# Fitting a helical minibinder to a DUF2987 protein

The surface this binder covers is largely hydrophobic, assembled from strands, helices and loops, with charged side chains around its rim. It belongs to a DUF2987 domain-containing protein from Roseateles.

Target sequence: MNKRMSAACALGLAAAMAGAQDLARGPVTQLEQVEVKITRAGQLMDYEPINRVLHELHRHGEGLFRIDMRLLARDTQQPLPAARLAIVSDEQYLPFRPADDGSLLLPVLPLEQAKGSSLSSNLPKGSALLRGTLALTVPAAELDMAMVRRIVAVARRLRSELLPWYLRWAFPQIAGVRVCSSSPQWELEWREQGQLLGLPLAADPSDQDPDAKPGQPSRSCTTLSGEERWPDAARLLAPAGSKLSVRLLGKLFGG

The starting binder has 65 residues and three helices: MDKVEEIFEKVKDALEKNGGNDQQVFFMLIIIQALQMLLKAAEEGDEEKIEKAAEMLENYIDIIT

Co-folded model of the target and the binder:
Amino acid sequence: MNKRMSAACALGLAAAMAGAQDLARGPVTQLEQVEVKITRAGQLMDYEPINRVLHELHRHGEGLFRIDMRLLARDTQQPLPAARLAIVSDEQYLPFRPADDGSLLLPVLPLEQAKGSSLSSNLPKGSALLRGTLALTVPAAELDMAMVRRIVAVARRLRSELLPWYLRWAFPQIAGVRVCSSSPQWELEWREQGQLLGLPLAADPSDQDPDAKPGQPSRSCTTLSGEERWPDAARLLAPAGSKLSVRLLGKLFGG
Amino acid sequence: MDKVEEIFEKVKDALEKNGGNDQQVFFMLIIIQALQMLLKAAEEGDEEKIEKAAEMLENYIDIIT
């Protein structure tokens, strides 16, 4: 009689309000489709710091990085595709929706417009989590050690640009490019003195696939630091569907 | 000034407890930007901006934990 009755009463109230809103004429569905604007009271985060990171990634990332930010239910950690989001300020309202997998496409705003802006939602307070990974735009089939070293160099430059000297402790150093695959069948291949060489890469059992999902088989991962002695021309052979990401060194503060 | 030190310690503690979690890399970068805002506000002596930046940081820690 308690929580189920409350849910049924809420649904009944919505239907009653829809009927009451049919005062002038026209289809009830048009009245029910009136968008309820999201306010600052539904704030998840201030947008200015988000926007600054997006700006630096666009300025200095050389197109190598993509932000994969996801909105999840706190209790189930599943996507919330029914959520409605907006970037809200005194001067603008930019509504958007998460994708079915919870992914968010965050707009890059002019710096002045992001000041005083909030990322807000129609969700109950405390009901959501945000997760954010740094993904690579380069596919695994196109990876060689020259690209690994470029990715690491650009990532280290981004870290240096985003971290003033007094905050270097707050963000781990770059470990390398992580490769995660359905099976641990990775090889680096290159030609040396006319011979084709292949070097199998070992899985790191202590590492976790950043895209792991409940109920799906876990993937194996290996890391290429770029400090290995093999040549720039060494190319990755990996199973189809392999995913790349940036791996950070250990724990913050050397844990 | 004591407020700045308090928030700094909360941020350090949260990052240590959630460090190495690649699922939060983007939020670690965002926290760093908010820390810069806090430190700039403290340098300017602007108490209102200090409180706003501290509130930002606490919200960011909450939404990722």

All structures and effects here are computed, with no binding measurements behind them. Each variant mutates the binder and is compared with the baseline, the best design up to that point.

## The central helix and the loop before it

The first variant combines Q23D and Q33H. The binder's Q23, in the loop before helix 2, makes a backbone hydrogen bond with target G132 and touches T133. Its Q33, on helix 2, lies against target P49 and R52 and hydrogen-bonds to the backbone of L162.

This variant is predicted to perform worse than the baseline. D23 only grazes the target, and both H33 and the binder's nearby Q36 lose their bonds to target L162. Either mutation could be responsible.

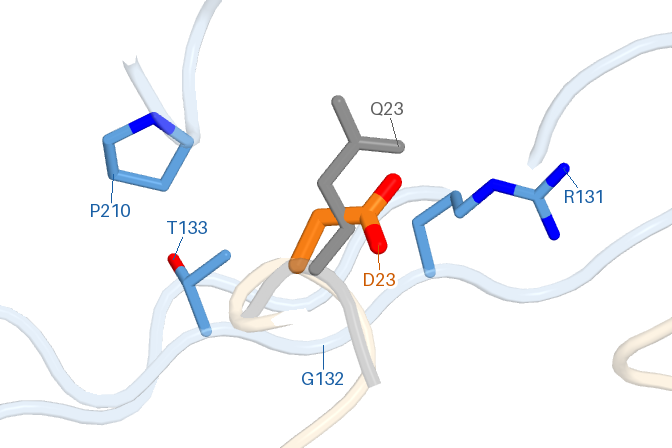
Q23D near target R131, G132, T133 and P210, with the old side chain gray, the new one orange and the target blue. Here and below, any dashes link polar atoms that lie close in one sampled model; a bond that most other predictions lack is treated as absent in the text.

Next come I32L and L35R, both on helix 2. The original isoleucine contacts target L163 and F171, and the leucine contacts target L167.

With these installed, the binder is expected to be far inferior. L32 keeps its partners and adds target L252 and F253, while R35 leaves L167 for F253, and the binder's F8 loses target W169. A charge may sit poorly on this greasy patch, though the two effects cannot be separated.

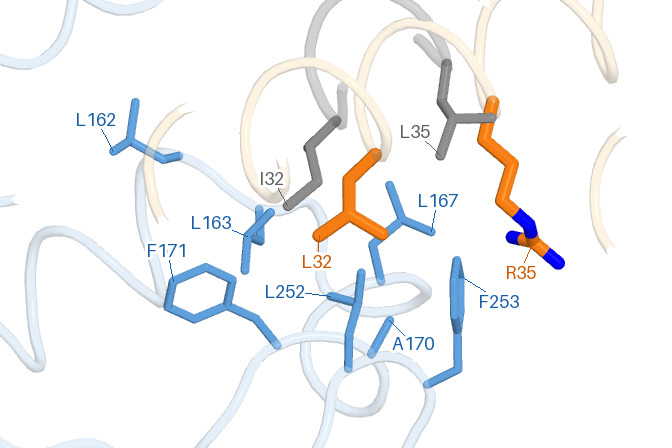
I32L and L35R among target L163, L167, F171, L252 and F253.

## The ends of the outer helices

D62E lengthens an acid near the end of helix 3. The aspartate holds target R74 through a salt bridge and a backbone hydrogen bond.

Predicted recognition of the target is intact. E62 keeps the hydrogen bond without the salt bridge, suggesting that this ion pair contributes little.

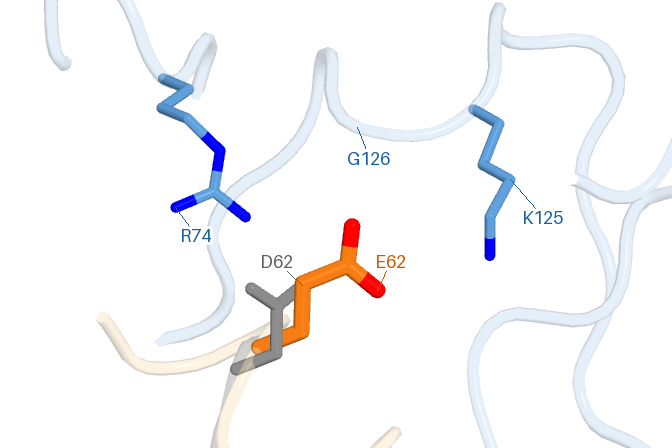
D62E beside target R74, K125 and G126.

Another variant pairs E16Y with I63M. On helix 1, E16 rests against target F253. On helix 3, I63 touches target M45 and L130 and shares a backbone hydrogen bond with the latter.

The pair leaves the binder no more or less sticky in the model. Y16 stays on F253, and M63 retains the old contacts while reaching target L129. The backbone bond needs no particular side chain, which may help explain the tolerance.

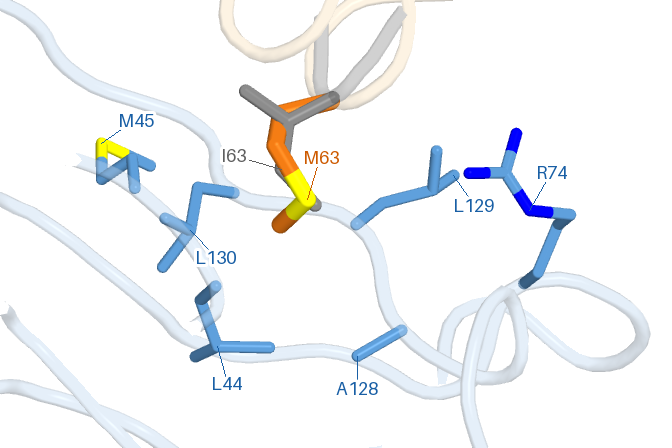
I63M with target M45, L129 and L130.

## The edge of the target's strands

Q23E and T65D each add a negative charge. Q23 has its backbone bond to target G132 and its contact with T133, while the binder's terminal T65 only brushes target R74 and L129.

Together they are predicted to help binding, and both enter the baseline. E23 keeps the backbone bond and forms a salt bridge with target R131, whereas D65 remains peripheral. Glutamate's extra reach over aspartate may let it meet the arginine, but neither mutation is tested alone.

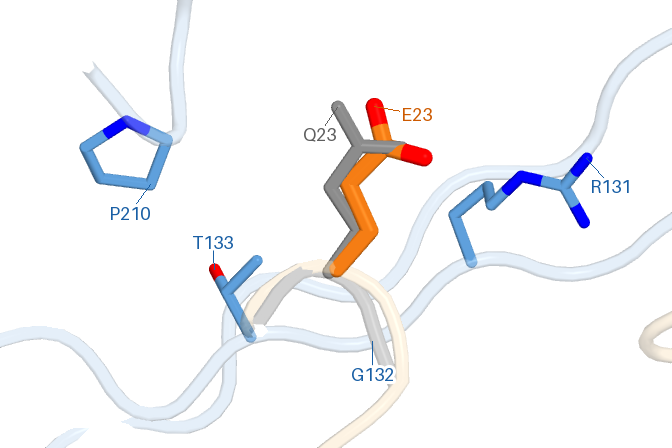
Q23E with target R131, G132, T133 and P210.

## The flanks of the interface

E16K reverses a charge on helix 1, where the glutamate now makes only glancing contact with target L252.

The variant is predicted to perform on par with the baseline, so E16 stays. The lysine settles against target F253, but this position seems to care little about charge.

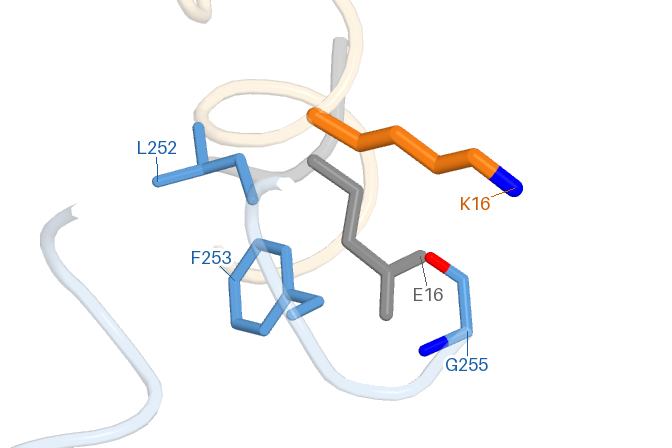
E16K near target L252, F253 and G255.

Y60L replaces a helix 3 tyrosine that covers target M45 and P49 and hydrogen-bonds to the backbone of D46.

The model expects an equivalent binder, and the baseline is unchanged. Leucine keeps only the M45 contact, so the ring and its hydroxyl appear dispensable.

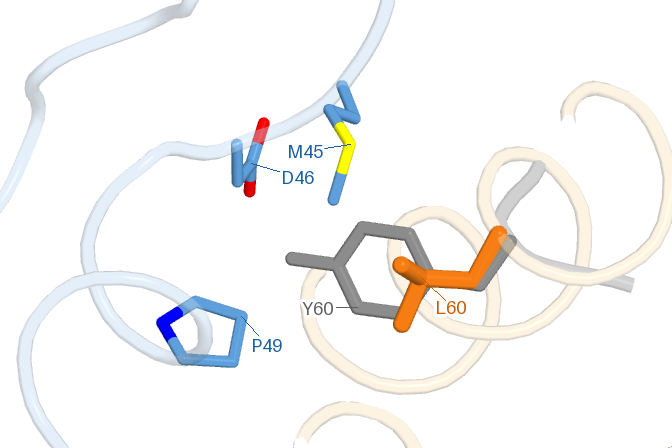
Y60L beside target M45, D46 and P49.

## The loop after helix 1

G19W puts the largest side chain where there was none. The glycine barely reaches target P172, G250 and L252.

Predicted recognition is better, and W19 joins the baseline. The tryptophan nestles among target A170, F171, P172, G250, K251 and L252, with a hydrogen bond to the G250 backbone. Its broad ring probably buries nonpolar surface that glycine leaves uncovered.

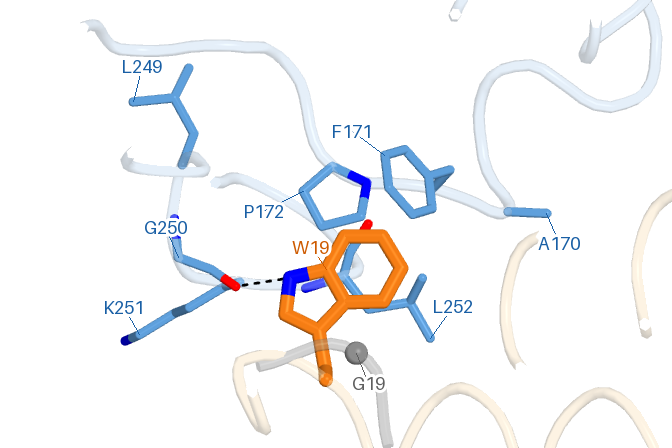
G19W amid target A170, F171, P172, G250, K251 and L252.

## Along the three helices

Q33H now appears alone. In this baseline, the glutamine touches target P49, R52 and V53 and bonds to the L162 backbone.

The mutation renders the binder far less sticky in the model. Histidine keeps P49 and R52 but loses V53 and the hydrogen bond, and the binder's Q36 again lets go of L162. A rigid ring apparently cannot place a donor where glutamine's flexible amide does.

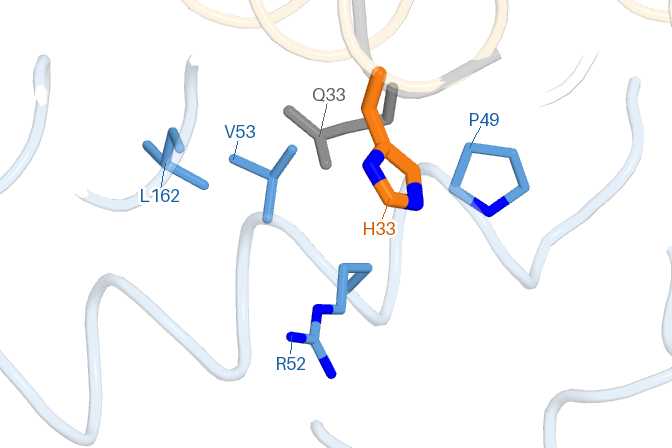
Q33H with target P49, R52, V53 and L162.

N59D converts an amide to an acid on helix 3, where the asparagine skims target Q43 and L44.

The change is predicted to be binding-neutral and is not kept. Aspartate also stays at the fringe, with no evident partner for its charge.

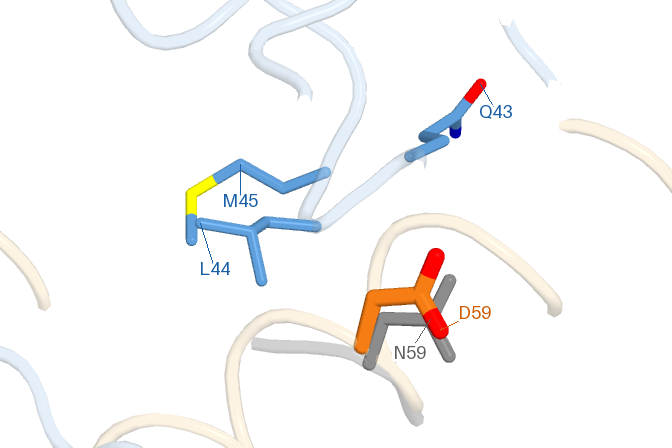
N59D near target Q43, L44 and M45.

K12M removes a charge from helix 1, where the lysine leans on target F253.

Predicted performance matches the baseline, which keeps K12. Methionine adds target W169, but the binder's L15 loses that same residue, so one contact may simply replace another.

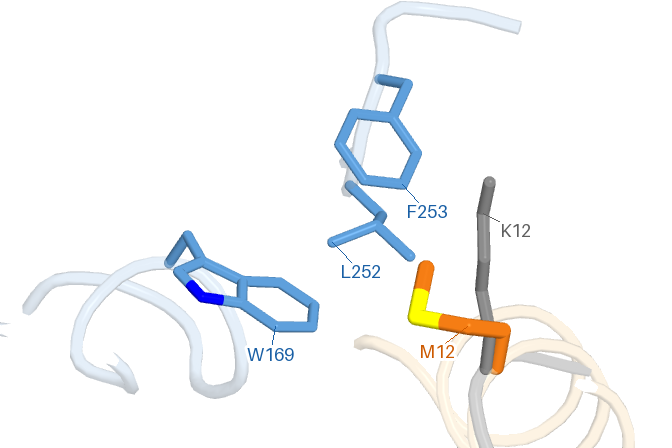
K12M with target W169, L252 and F253.

## The start of helix 2 and its neighbors

V25F enlarges a residue at the start of helix 2. The valine touches target F171 and makes a backbone hydrogen bond with G132.

The result is expected to be a far inferior binder. Phenylalanine contacts target L134 and L248 but gives up both of valine's interactions, and the binder's F8 and L15 lose target W169. The ring is probably too bulky and shifts how the binder sits.

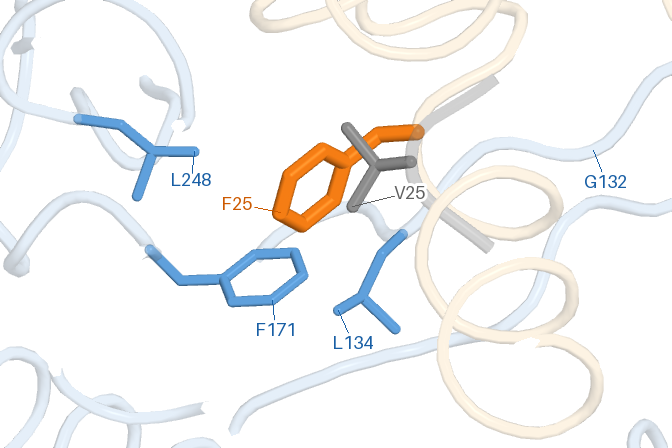
V25F among target G132, L134, F171 and L248.

W19P replaces the loop tryptophan, which spans target A170 to P172 and G250 to L252.

Predicted recognition is poorer. Proline finds no lasting contact, and the binder's E23 loses its backbone bond to target G132. Losing the ring is the likely cost, perhaps compounded by a stiffer loop.

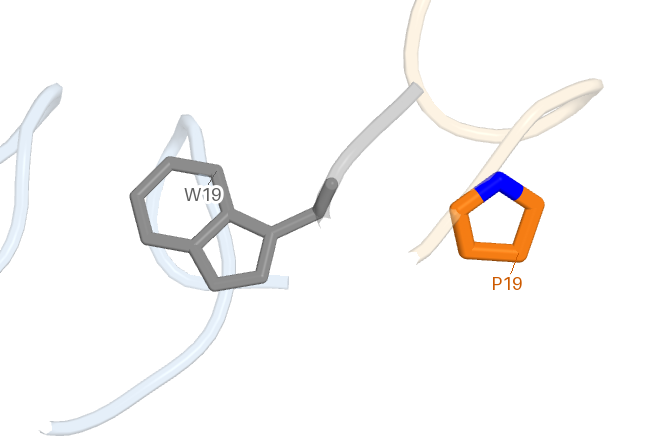
W19P with the old binder laid onto the new pose and no target residue close enough to draw.

I30N and Q33H alter neighboring turns of helix 2. I30 sits against target P49 and I50, while Q33 contacts target P49, R52 and V53 and bonds to L162.

The pair makes the binder far less sticky by prediction. The model cannot place it with confidence, so there are no new contacts to interpret. Asparagine is a plausible misfit on a nonpolar surface, but Q33H alone already carries a large penalty.

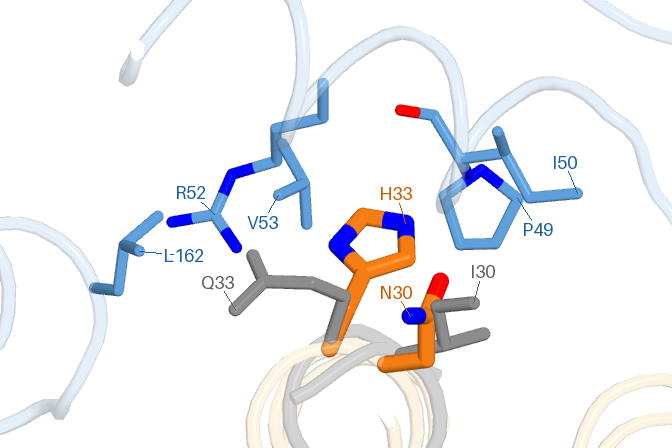
I30N and Q33H with target P49, I50, R52, V53 and L162.

W19A with Q33H changes both the tryptophan lying between target P172 and L252 and the glutamine bonded to target L162.

The combination is predicted to hinder binding. Alanine retains only target K251 and L252, and binder positions 33 and 36 again lose their bonds to L162. The setback is milder than for Q33H alone, which the contacts do not explain.

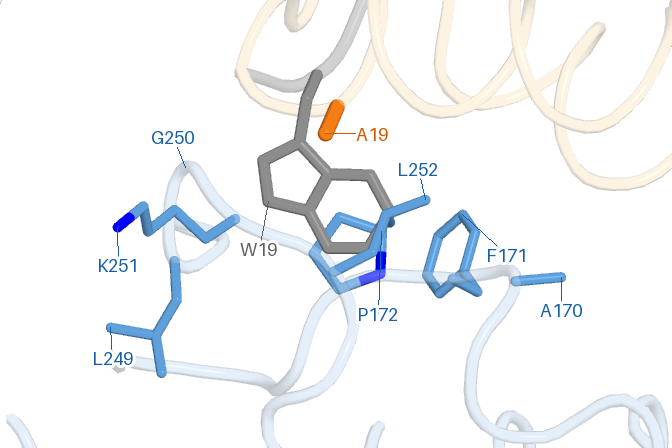
W19A near target A170, F171, P172, G250, K251 and L252.

## What this target wants

The best design carries G19W, Q23E and T65D. It is predicted to bind far better than the starting design, with a confidently modelled interface.

Final sequence: MDKVEEIFEKVKDALEKNWGNDEQVFFMLIIIQALQMLLKAAEEGDEEKIEKAAEMLENYIDIID

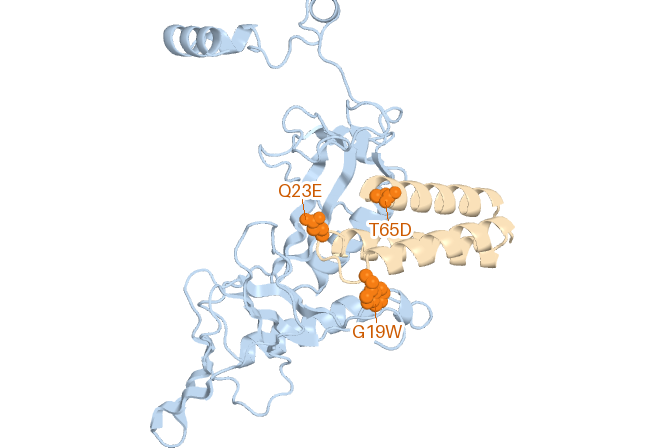
The whole final complex, with the target pale blue, the binder pale orange and the side chains that differ from the start as orange spheres.

The predictions favor a hydrophobic face on helix 2. The binder's F26, F27 and L29 sit at its heart, although none is varied here, with I30, I32 and L35 alongside. A compact valine suits position 25, and glutamine at 33, accompanied by Q36, reaches the backbone of target L162.

In the preceding loop, the models favor tryptophan at 19 and glutamate at 23 facing target R131, the latter supported only together with D65. Binder positions 12, 16, 59, 60, 62 and 63 tolerate the substitutions tried, with no predicted gain.

The changes to avoid, by these predictions, are phenylalanine at 25, histidine at 33 and loss of the tryptophan at 19. Arginine at 35 and asparagine at 30 are also suspect, though each appears only alongside another mutation.